# Reading a Helical Binder Against a Phenylalanine-Arginine Surface

A phenylalanine sits at the surface of this target, right beside an arginine. The pair offers a binder a greasy ring to cover and a positive charge to answer, side by side. The target is an HD domain-containing protein from bacteria, and the binder is a 72-residue helical minibinder. All the structures and binding outcomes here are computed, not measured, and may be wrong.

Target sequence: MNPEEIIDTFYAGSPALRALLLTHSSLVADKARQAAIRSGLDADLRFIHEAAMLHDIGIIHTNAPGILCEGAEPYIRHGVIGRDMLDSLGLHAHALVCERHTGSGLTAEDIISRNLPLPHRDLCPISIEEKAICYADKFFSKSGDPTKEKTLEQVRAEMARFGEMSLARFDAMHSIFGN

Starting binder sequence: SLEASLRRMSKEDLEELYEALSSDDDDANDPDVDLLIAWYFYSNGLGAEIPSSAPSVEEIREAAERVLREMR

The two are predicted to dock like this:
């Protein structure tokens, strides 16, 4: 499947946002594939490319004006919105990557105890491919210089802001993919 | 108002939010900061209070500091 063609069906009216999305998603896709290769695990590299390219497709419907998103939904919902968009196209495995990539994953316990506007189920990466994409995604921001890769120290500090369990989930992914 | 909303947070959560927003590495336009703001606002029943016109990270940090001084 060609993920750029899918992006074009939703982003044709927003060329600056499309360019930002493609820049970010391409860097995530490249890092995720390399991380999976270095891990020595038997991962589907074509799926990693496709799913990483599509993982943020839901941002167009969210309110994040600093990255050109002028929708109405809270930004924290971009993963579940992306899932719904890809499920409507029959891309169910790719849809799960969207839903499971926020932070280091969000547990049902996090969602319920924090009263987050998300479904009351675990939204954490499960497969090696899902984990590789979630891991790689933490190193690139869509704001500032989107081509600059963050350091491990920066990423760990960001994950720690959401609590010790958030950092522990990231560190577990780093133990698999970090060399 | 933003300060009125922040006064409705628990002191502990407001202190954690203030410390989290005081990182040297924060980009004011970074949507990951929006996730952090959501993390604290929703848990305090303030999800509807998250400004749709998005005050800057600096505005939230300064307001949090003022409210915390009032709580001493």
């Amino acid at each position: 499947m060609n993920p750029e063609e899918i992006i074009d069906t939703f982003y044709a009216g927003s060329p600056a946002l499309r360019a930002l999305l493609l820049t970010h998603s391409s860097l995530v896709a490249d890092k995720a594939r390399q991380a999976a290769i270095r891990s020595g695990l038997d991962a589907d590299l074509r799926f990693i490319h496709e799913a990483a390219m599509l993982h943020d497709i839901g941002i167009i419907h969210t309110n994040a004006p600093g990255i050109l998103c002028e929708g109405a939904e809270p930004y924290i919902r971009h993963g579940v919105i992306g899932r719904d968009m890809l499920d409507s196209l029959g891309l169910h495995a790719h849809a799960l990557v969207c839903e499971r990539h926020t932070g280091s994953g969000l547990t049902a316990e996090d969602i319920i105890s924090r009263n987050l506007p998300l479904p009351h189920r675990d939204l954490c990466p499960i497969s090696i491919e899902e984990k590789a994409i979630c891991y790689a995604d933490k190193f690139f921001s869509k704001s500032g210089d989107p081509t600059k890769e963050k350091t491990l120290e920066q990423v760990r500090a960001e994950m720690a802001r959401f609590g010790e369990m958030s950092l522990a989930r990231f560190d577990a992914m780093h133990s698999i993919f970090g060399n | 108002s933003l300060e009125a909303s922040l006064r409705r947070m628990s002191k502990e959560d407001l202190e954690e939010l203030y410390e989290a927003l005081s990182s040297d590495d924060d980009d004011a336009n970074d949507p990951d900061v929006d996730l952090l703001i959501a993390w604290y606002f929703y848990s305090n029943g303030l999800g509807a209070e998250i400004p749709s016109s998005a005050p800057s990270v600096e505005e939230i940090r300064e307001a949090a500091e003022r409210v915390l001084r009032e709580m001493r």

The target's pair is Phe162 and Arg161. In the starting model, the binder's third helix does most of the covering: Leu35, Leu36 and Trp39 all pack on Phe162. Tyr42, near the end of that helix, rests on the target's Leu116 and Pro117. Around this greasy center, the binder's Asp26 forms a salt bridge with Arg161, and its Asp32 pairs with Lys150 while sitting close to the like-charged Glu158. Each trial below is compared with the current lead, the best design so far.

## The arginine side and the outer helix

The first trial makes two mutations, Ser23Thr on helix 2 and Leu36Trp on helix 3. Ser23Thr plus Leu36Trp, and predicted binding to the target: downward. Ser23 hydrogen-bonds to the target's Arg161, but Thr23 only grazes it. Leu36 packs on Arg161 and Phe162, whereas Trp36 keeps the arginine, hydrogen-bonds to its backbone and loses the phenylalanine. Asp26 also loses its salt bridge with Arg161. The bulkier side chains probably disturb this corner, though the pair can't be untangled. The starting design stays the lead.

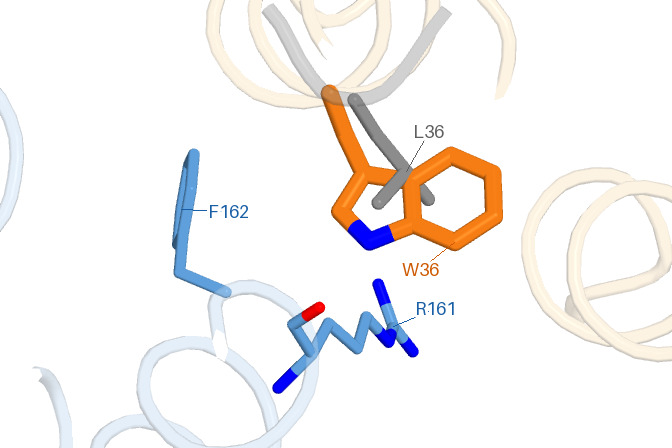
Leu36Trp, with the old side chain in gray, the new one in orange, and the target's Arg161 and Phe162 in blue. These views use one predicted model apiece and draw its polar contacts as dashes; the text goes by what most predictions agree on, which may be fewer bonds.

The second trial is Ser5Glu, on helix 1. If you make this mutation in the binder, predicted binding stays put, more or less. Neither Ser5 nor Glu5 has a steady contact with the target, so a small effect is unsurprising. Some contacts shift elsewhere, including the loss of Asp32's salt bridge with Lys150, but the mutation doesn't clearly explain them. The lead is unchanged.

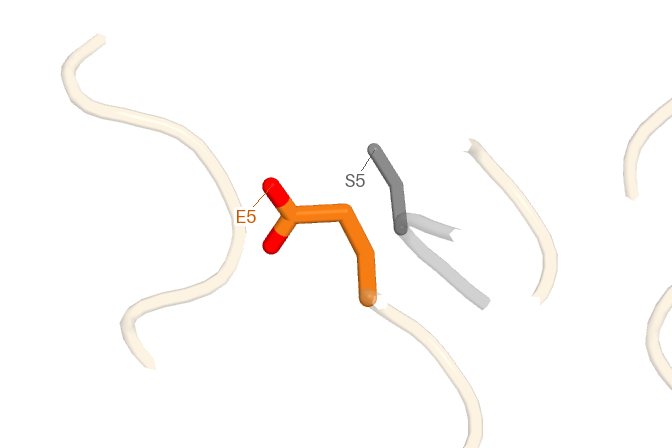
Ser5Glu on helix 1, with no target residue close enough to be drawn.

## The loops at either end of helix 3

The next trial pairs Ser43Ala, in the loop after helix 3, with Ser53Asn, on helix 4. The sequence containing both is predicted to bind the target more tightly. Residue 43 meets the target's Arg114 through a backbone-to-backbone hydrogen bond and by packing, and alanine keeps both. Asn53, like Ser53, has no steady contact. Nearby, a backbone hydrogen bond to the target's Asn63 passes from Ser52 to Pro51. None of this clearly accounts for the gain, and neither mutation can claim it alone. The double mutant becomes the current lead.

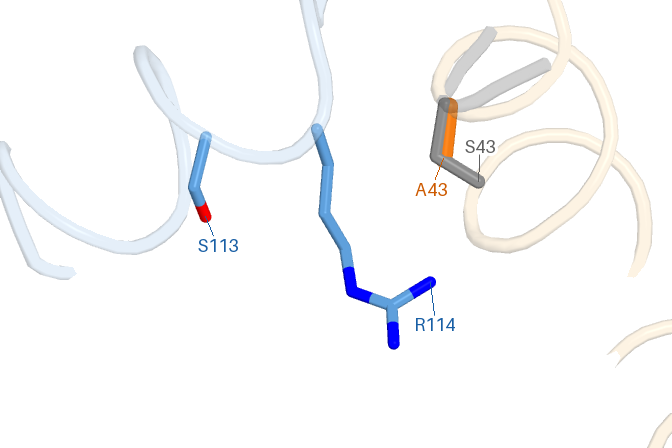
Ser43Ala, with the target's Ser113 and Arg114.

Asn29Leu comes next, in the loop leading into helix 3. Against the current lead, this variant loses on predicted affinity, by a wide margin. Asn29 packs on the target's Gly66. Leu29 leaves it for a faint touch on Arg161, and the whole binder shifts in the model. Asp26 loses its salt bridge with Arg161, and Pro31 lets go of Ile67. A greasy side chain is probably a poor fit in this polar loop. The lead stands.

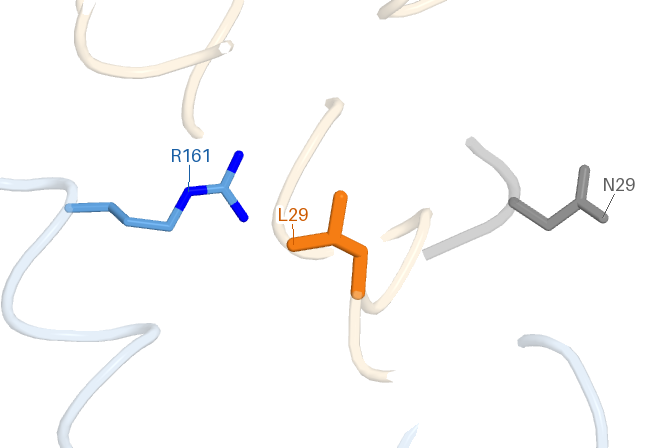
Asn29Leu, with the old binder laid onto the new pose and the target's Arg161 shown.

Two residues along, at the start of helix 3, the trial is Pro31Lys. Taken on its own, this mutation appears to disfavor binding strongly, according to the prediction. Pro31 packs on the target's Ile67 and Tyr75. With Lys31 the model gives no placement reliable enough to read contacts from. A likely reason is that a charged side chain replaces a compact nonpolar one against greasy neighbors. The variant is dropped.

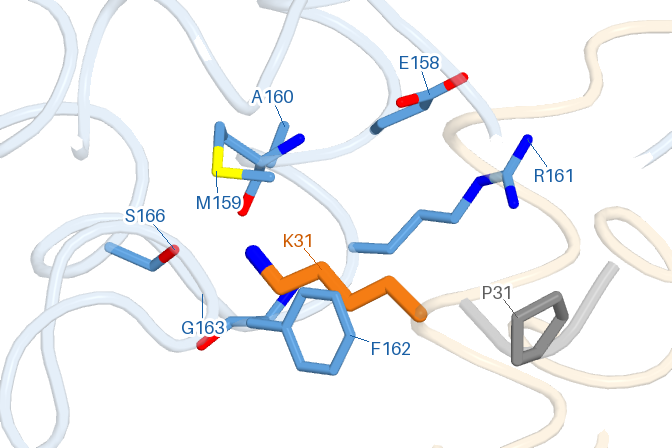
Pro31Lys, laid onto the earlier design's pose, with target residues including Glu158, Arg161 and Phe162.

## The greasy face of helix 3

The next trial is Asp34Met. For this variant, predicted affinity relative to the current lead rises. Asp34 lightly brushes the target's Ala64, while Met34 packs on both Ala64 and Tyr75. Trading a charge for a long nonpolar side chain plausibly suits these two neighbors. Pro51's backbone hydrogen bond to Asn63 disappears, yet the prediction still improves. Met34 joins the lead.

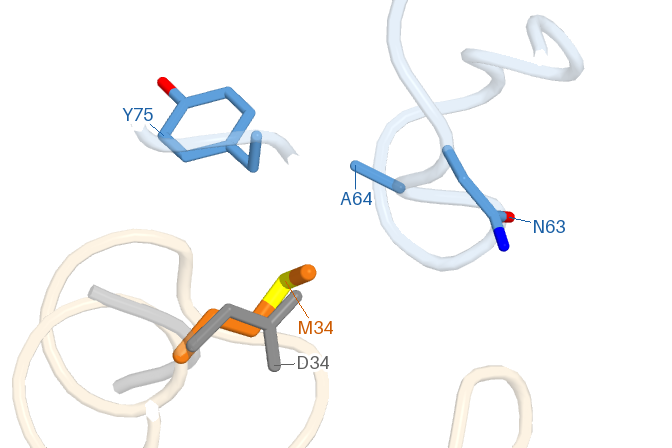
Asp34Met, with the target's Asn63, Ala64 and Tyr75.

One position on, the trial is Leu35Ala. Its effect on predicted binding to the target: sharply downward. Leu35 packs on four target residues, Tyr75, Ile76, Thr102 and Phe162. Ala35 keeps only a light touch on Tyr75, and the pose shifts. Alanine is probably too small to fill the space. Leu35 stays.

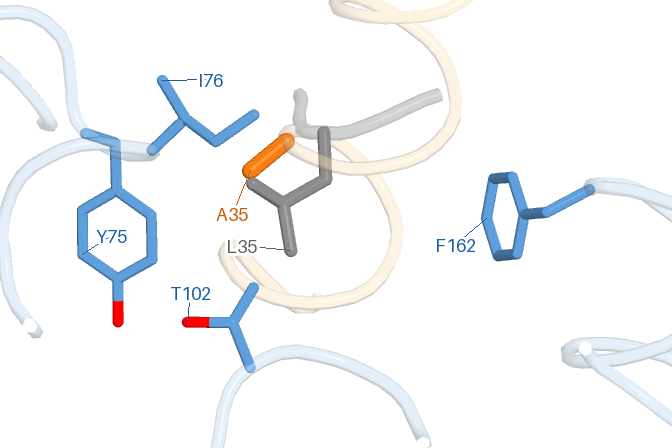
Leu35Ala, with the target's Tyr75, Ile76, Thr102 and Phe162.

The next trial combines Leu35Gln with Tyr42Arg. If you make both in this binder, predicted binding goes down a long way. Leu35 and Tyr42 both cover nonpolar surface, the latter on the target's Leu116 and Pro117. Neither replacement is placed with confidence. Polar and charged side chains likely sit badly on such surfaces, but the trial can't divide the loss between them. The lead is kept.

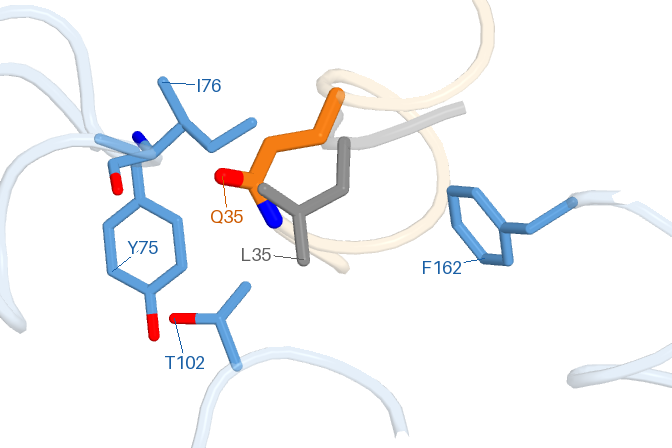
Leu35Gln, with the target's Tyr75, Ile76, Thr102 and Phe162.

## The two tyrosines toward the end of helix 3

Asn29Asp and Tyr40Glu are tried together. The sequence containing both is predicted to bind the target far more loosely. Asp29 still packs on Gly66, as Asn29 does. Tyr40 lightly touches the target's Arg114 and Arg161, and Glu40 keeps only the brush with Arg114. An acid near two arginines might be expected to help, so the contacts leave the size of the loss unexplained. The lead doesn't change.

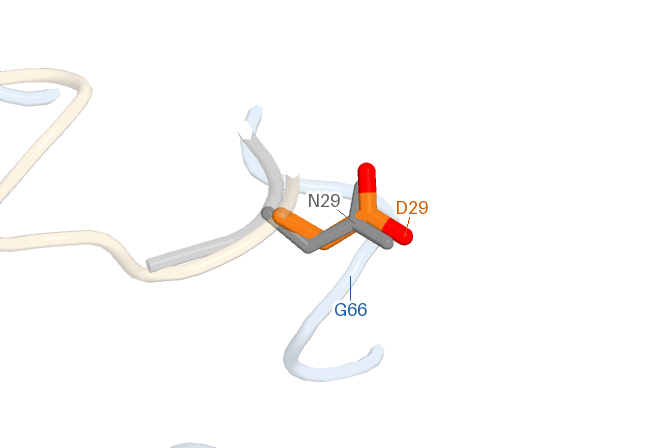
Asn29Asp, with the target's Gly66.

Next is Tyr42Asp. Against the current lead, this variant loses on predicted affinity, again heavily. Tyr42 packs on Leu116 and Pro117, while Asp42 merely skims them along with Arg114 and Asn115. Trp39 and Tyr40 gain side-chain hydrogen bonds to the backbones of Phe162 and Arg161, but these don't make up the difference. A short, charged side chain probably covers this nonpolar patch poorly. Tyr42 remains.

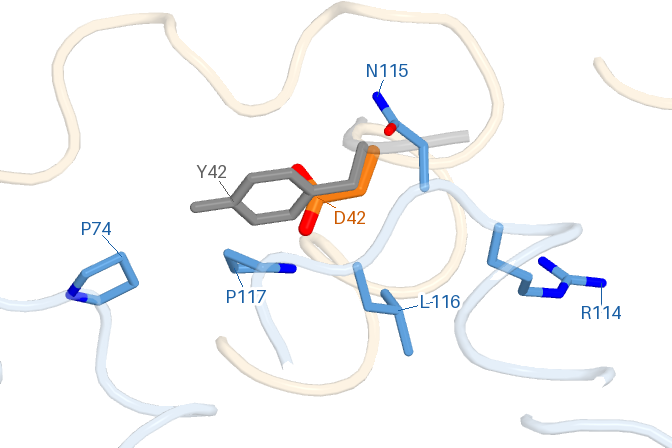
Tyr42Asp, with the target's Pro74, Arg114, Asn115, Leu116 and Pro117.

Tyr40Asp puts an acid at position 40 with nothing else altered. Taken on its own, it appears to disfavor binding, and the predicted drop is large. Tyr40's touches on Arg114 and Arg161 are light, and the model doesn't place Asp40 reliably. Opposite charges alone evidently don't secure a good prediction here, and the contacts don't say why. The lead holds.

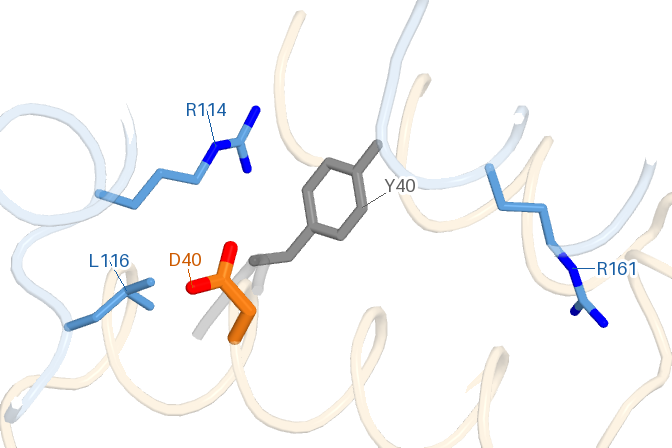
Tyr40Asp, laid onto the earlier design's pose, with the target's Arg114, Leu116 and Arg161.

Back at position 35, the trial is Leu35Phe. For this variant, predicted affinity relative to the current lead falls steeply. The side chain is still nonpolar, but the model can't settle Phe35 among the residues Leu35 packs on. The bulkier ring probably doesn't fit the space that leucine fills. Leucine is retained.

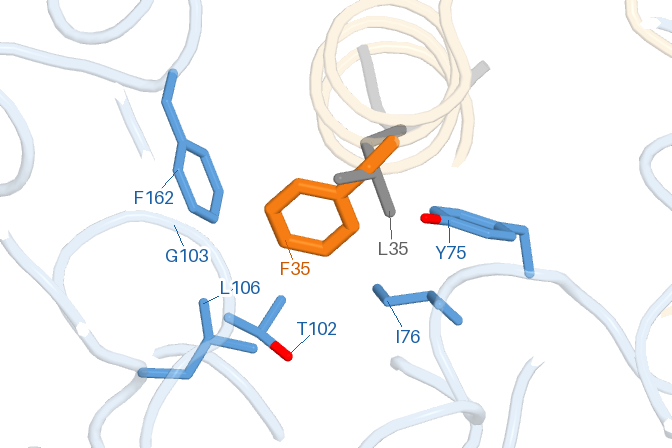
Leu35Phe, with the target's Tyr75, Ile76, Thr102, Gly103, Leu106 and Phe162.

The next trial changes both tyrosines, with Tyr40Phe and Tyr42Leu. Together, their effect on predicted binding: downward. Phe40 keeps the faint touches on Arg114 and Arg161. Leu42 still packs on Leu116 but loses Pro117. Leucine offers less surface than tyrosine, which may contribute, though the trial doesn't separate the two mutations. Both tyrosines stay.

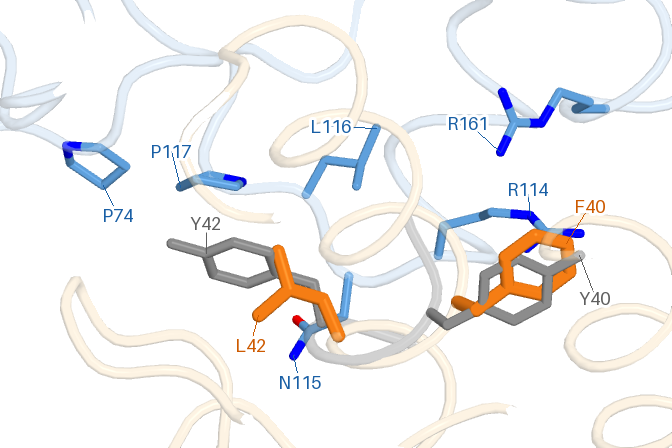
Tyr40Phe and Tyr42Leu, with the target's Pro74, Arg114, Asn115, Leu116, Pro117 and Arg161.

## The central tryptophan and the outer edges

Trp39Gln changes the broadest side chain on helix 3. If you make it in this binder, predicted binding goes down. Trp39 packs on Leu106, Asp110, Arg114, Leu116 and Phe162. Gln39 instead packs on Ile76 and hydrogen-bonds to the backbones of Tyr75 and Ile76, in a shifted pose. Asp32's salt bridge with Lys150 is lost too. Glutamine has no aromatic surface to replace what goes missing, a likely reason for the drop. Trp39 is kept.

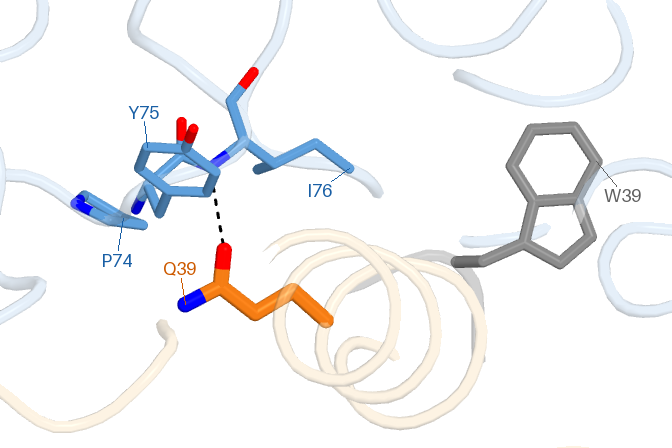
Trp39Gln, with the old binder laid onto the new pose and the target's Pro74, Tyr75 and Ile76 shown.

On helix 4, the trial is Pro51Glu. The sequence containing it is predicted to bind the target more tightly. Pro51 has no steady contact in the current lead, whereas Glu51 packs on the target's Pro74. Its longer side chain may simply add cover at the rim. Glu51 enters the lead.

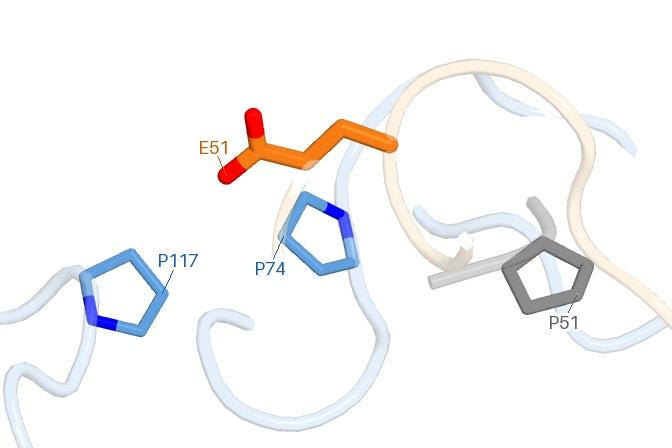
Pro51Glu, with the old binder laid onto the new pose and the target's Pro74 and Pro117 shown.

Ser1Gly alters the very first residue. Against the current lead, the variant roughly ties on predicted affinity. Neither Ser1 nor Gly1 makes a steady contact, which fits the small effect. The lead stays as it was.

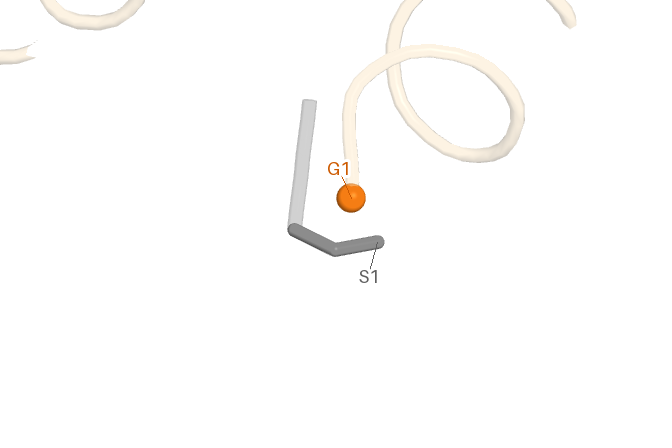
Ser1Gly, with no target residue close enough to be drawn.

## The best design and what this surface wants

The overall best is therefore the design with Ser43Ala, Ser53Asn, Asp34Met and Pro51Glu, predicted to bind far better than the start.

Final binder sequence: SLEASLRRMSKEDLEELYEALSSDDDDANDPDVMLLIAWYFYANGLGAEIESNAPSVEEIREAAERVLREMR

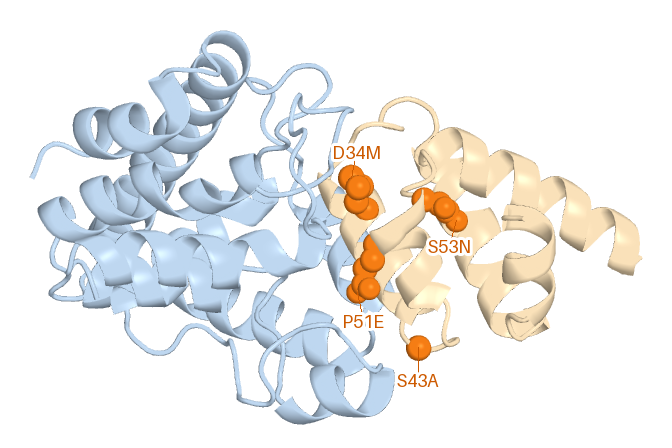
The whole final complex, with the target in pale blue, the binder in pale orange and the changed side chains as orange spheres.

The predictions favor a helix that lays a nonpolar face over the target's Tyr75, Ile76 and Phe162. Position 35 is the strictest: it wants leucine, with alanine and phenylalanine each predicted far worse, and glutamine too, though only alongside Tyr42Arg. Position 39 favors tryptophan's broad aromatic surface over glutamine. Position 42 favors tyrosine against Leu116 and Pro117, and aspartate there is costly. Position 31 favors proline over lysine, and position 34 favors methionine over aspartate.

Charge belongs at the rim, where the final model pairs the binder's Asp24 with Arg161 and Asp32 with Lys150. Position 40 is a caution, since aspartate fares badly there despite two arginines nearby. In the loop before helix 3, asparagine at position 29 is favored over leucine, while aspartate was tried only together with Tyr40Glu. At the edges, Glu51 is favored, and the Ser43Ala and Ser53Asn pair helps without showing which matters. Above all, avoid putting charge on the greasy center, or changing the size of the side chain at position 35.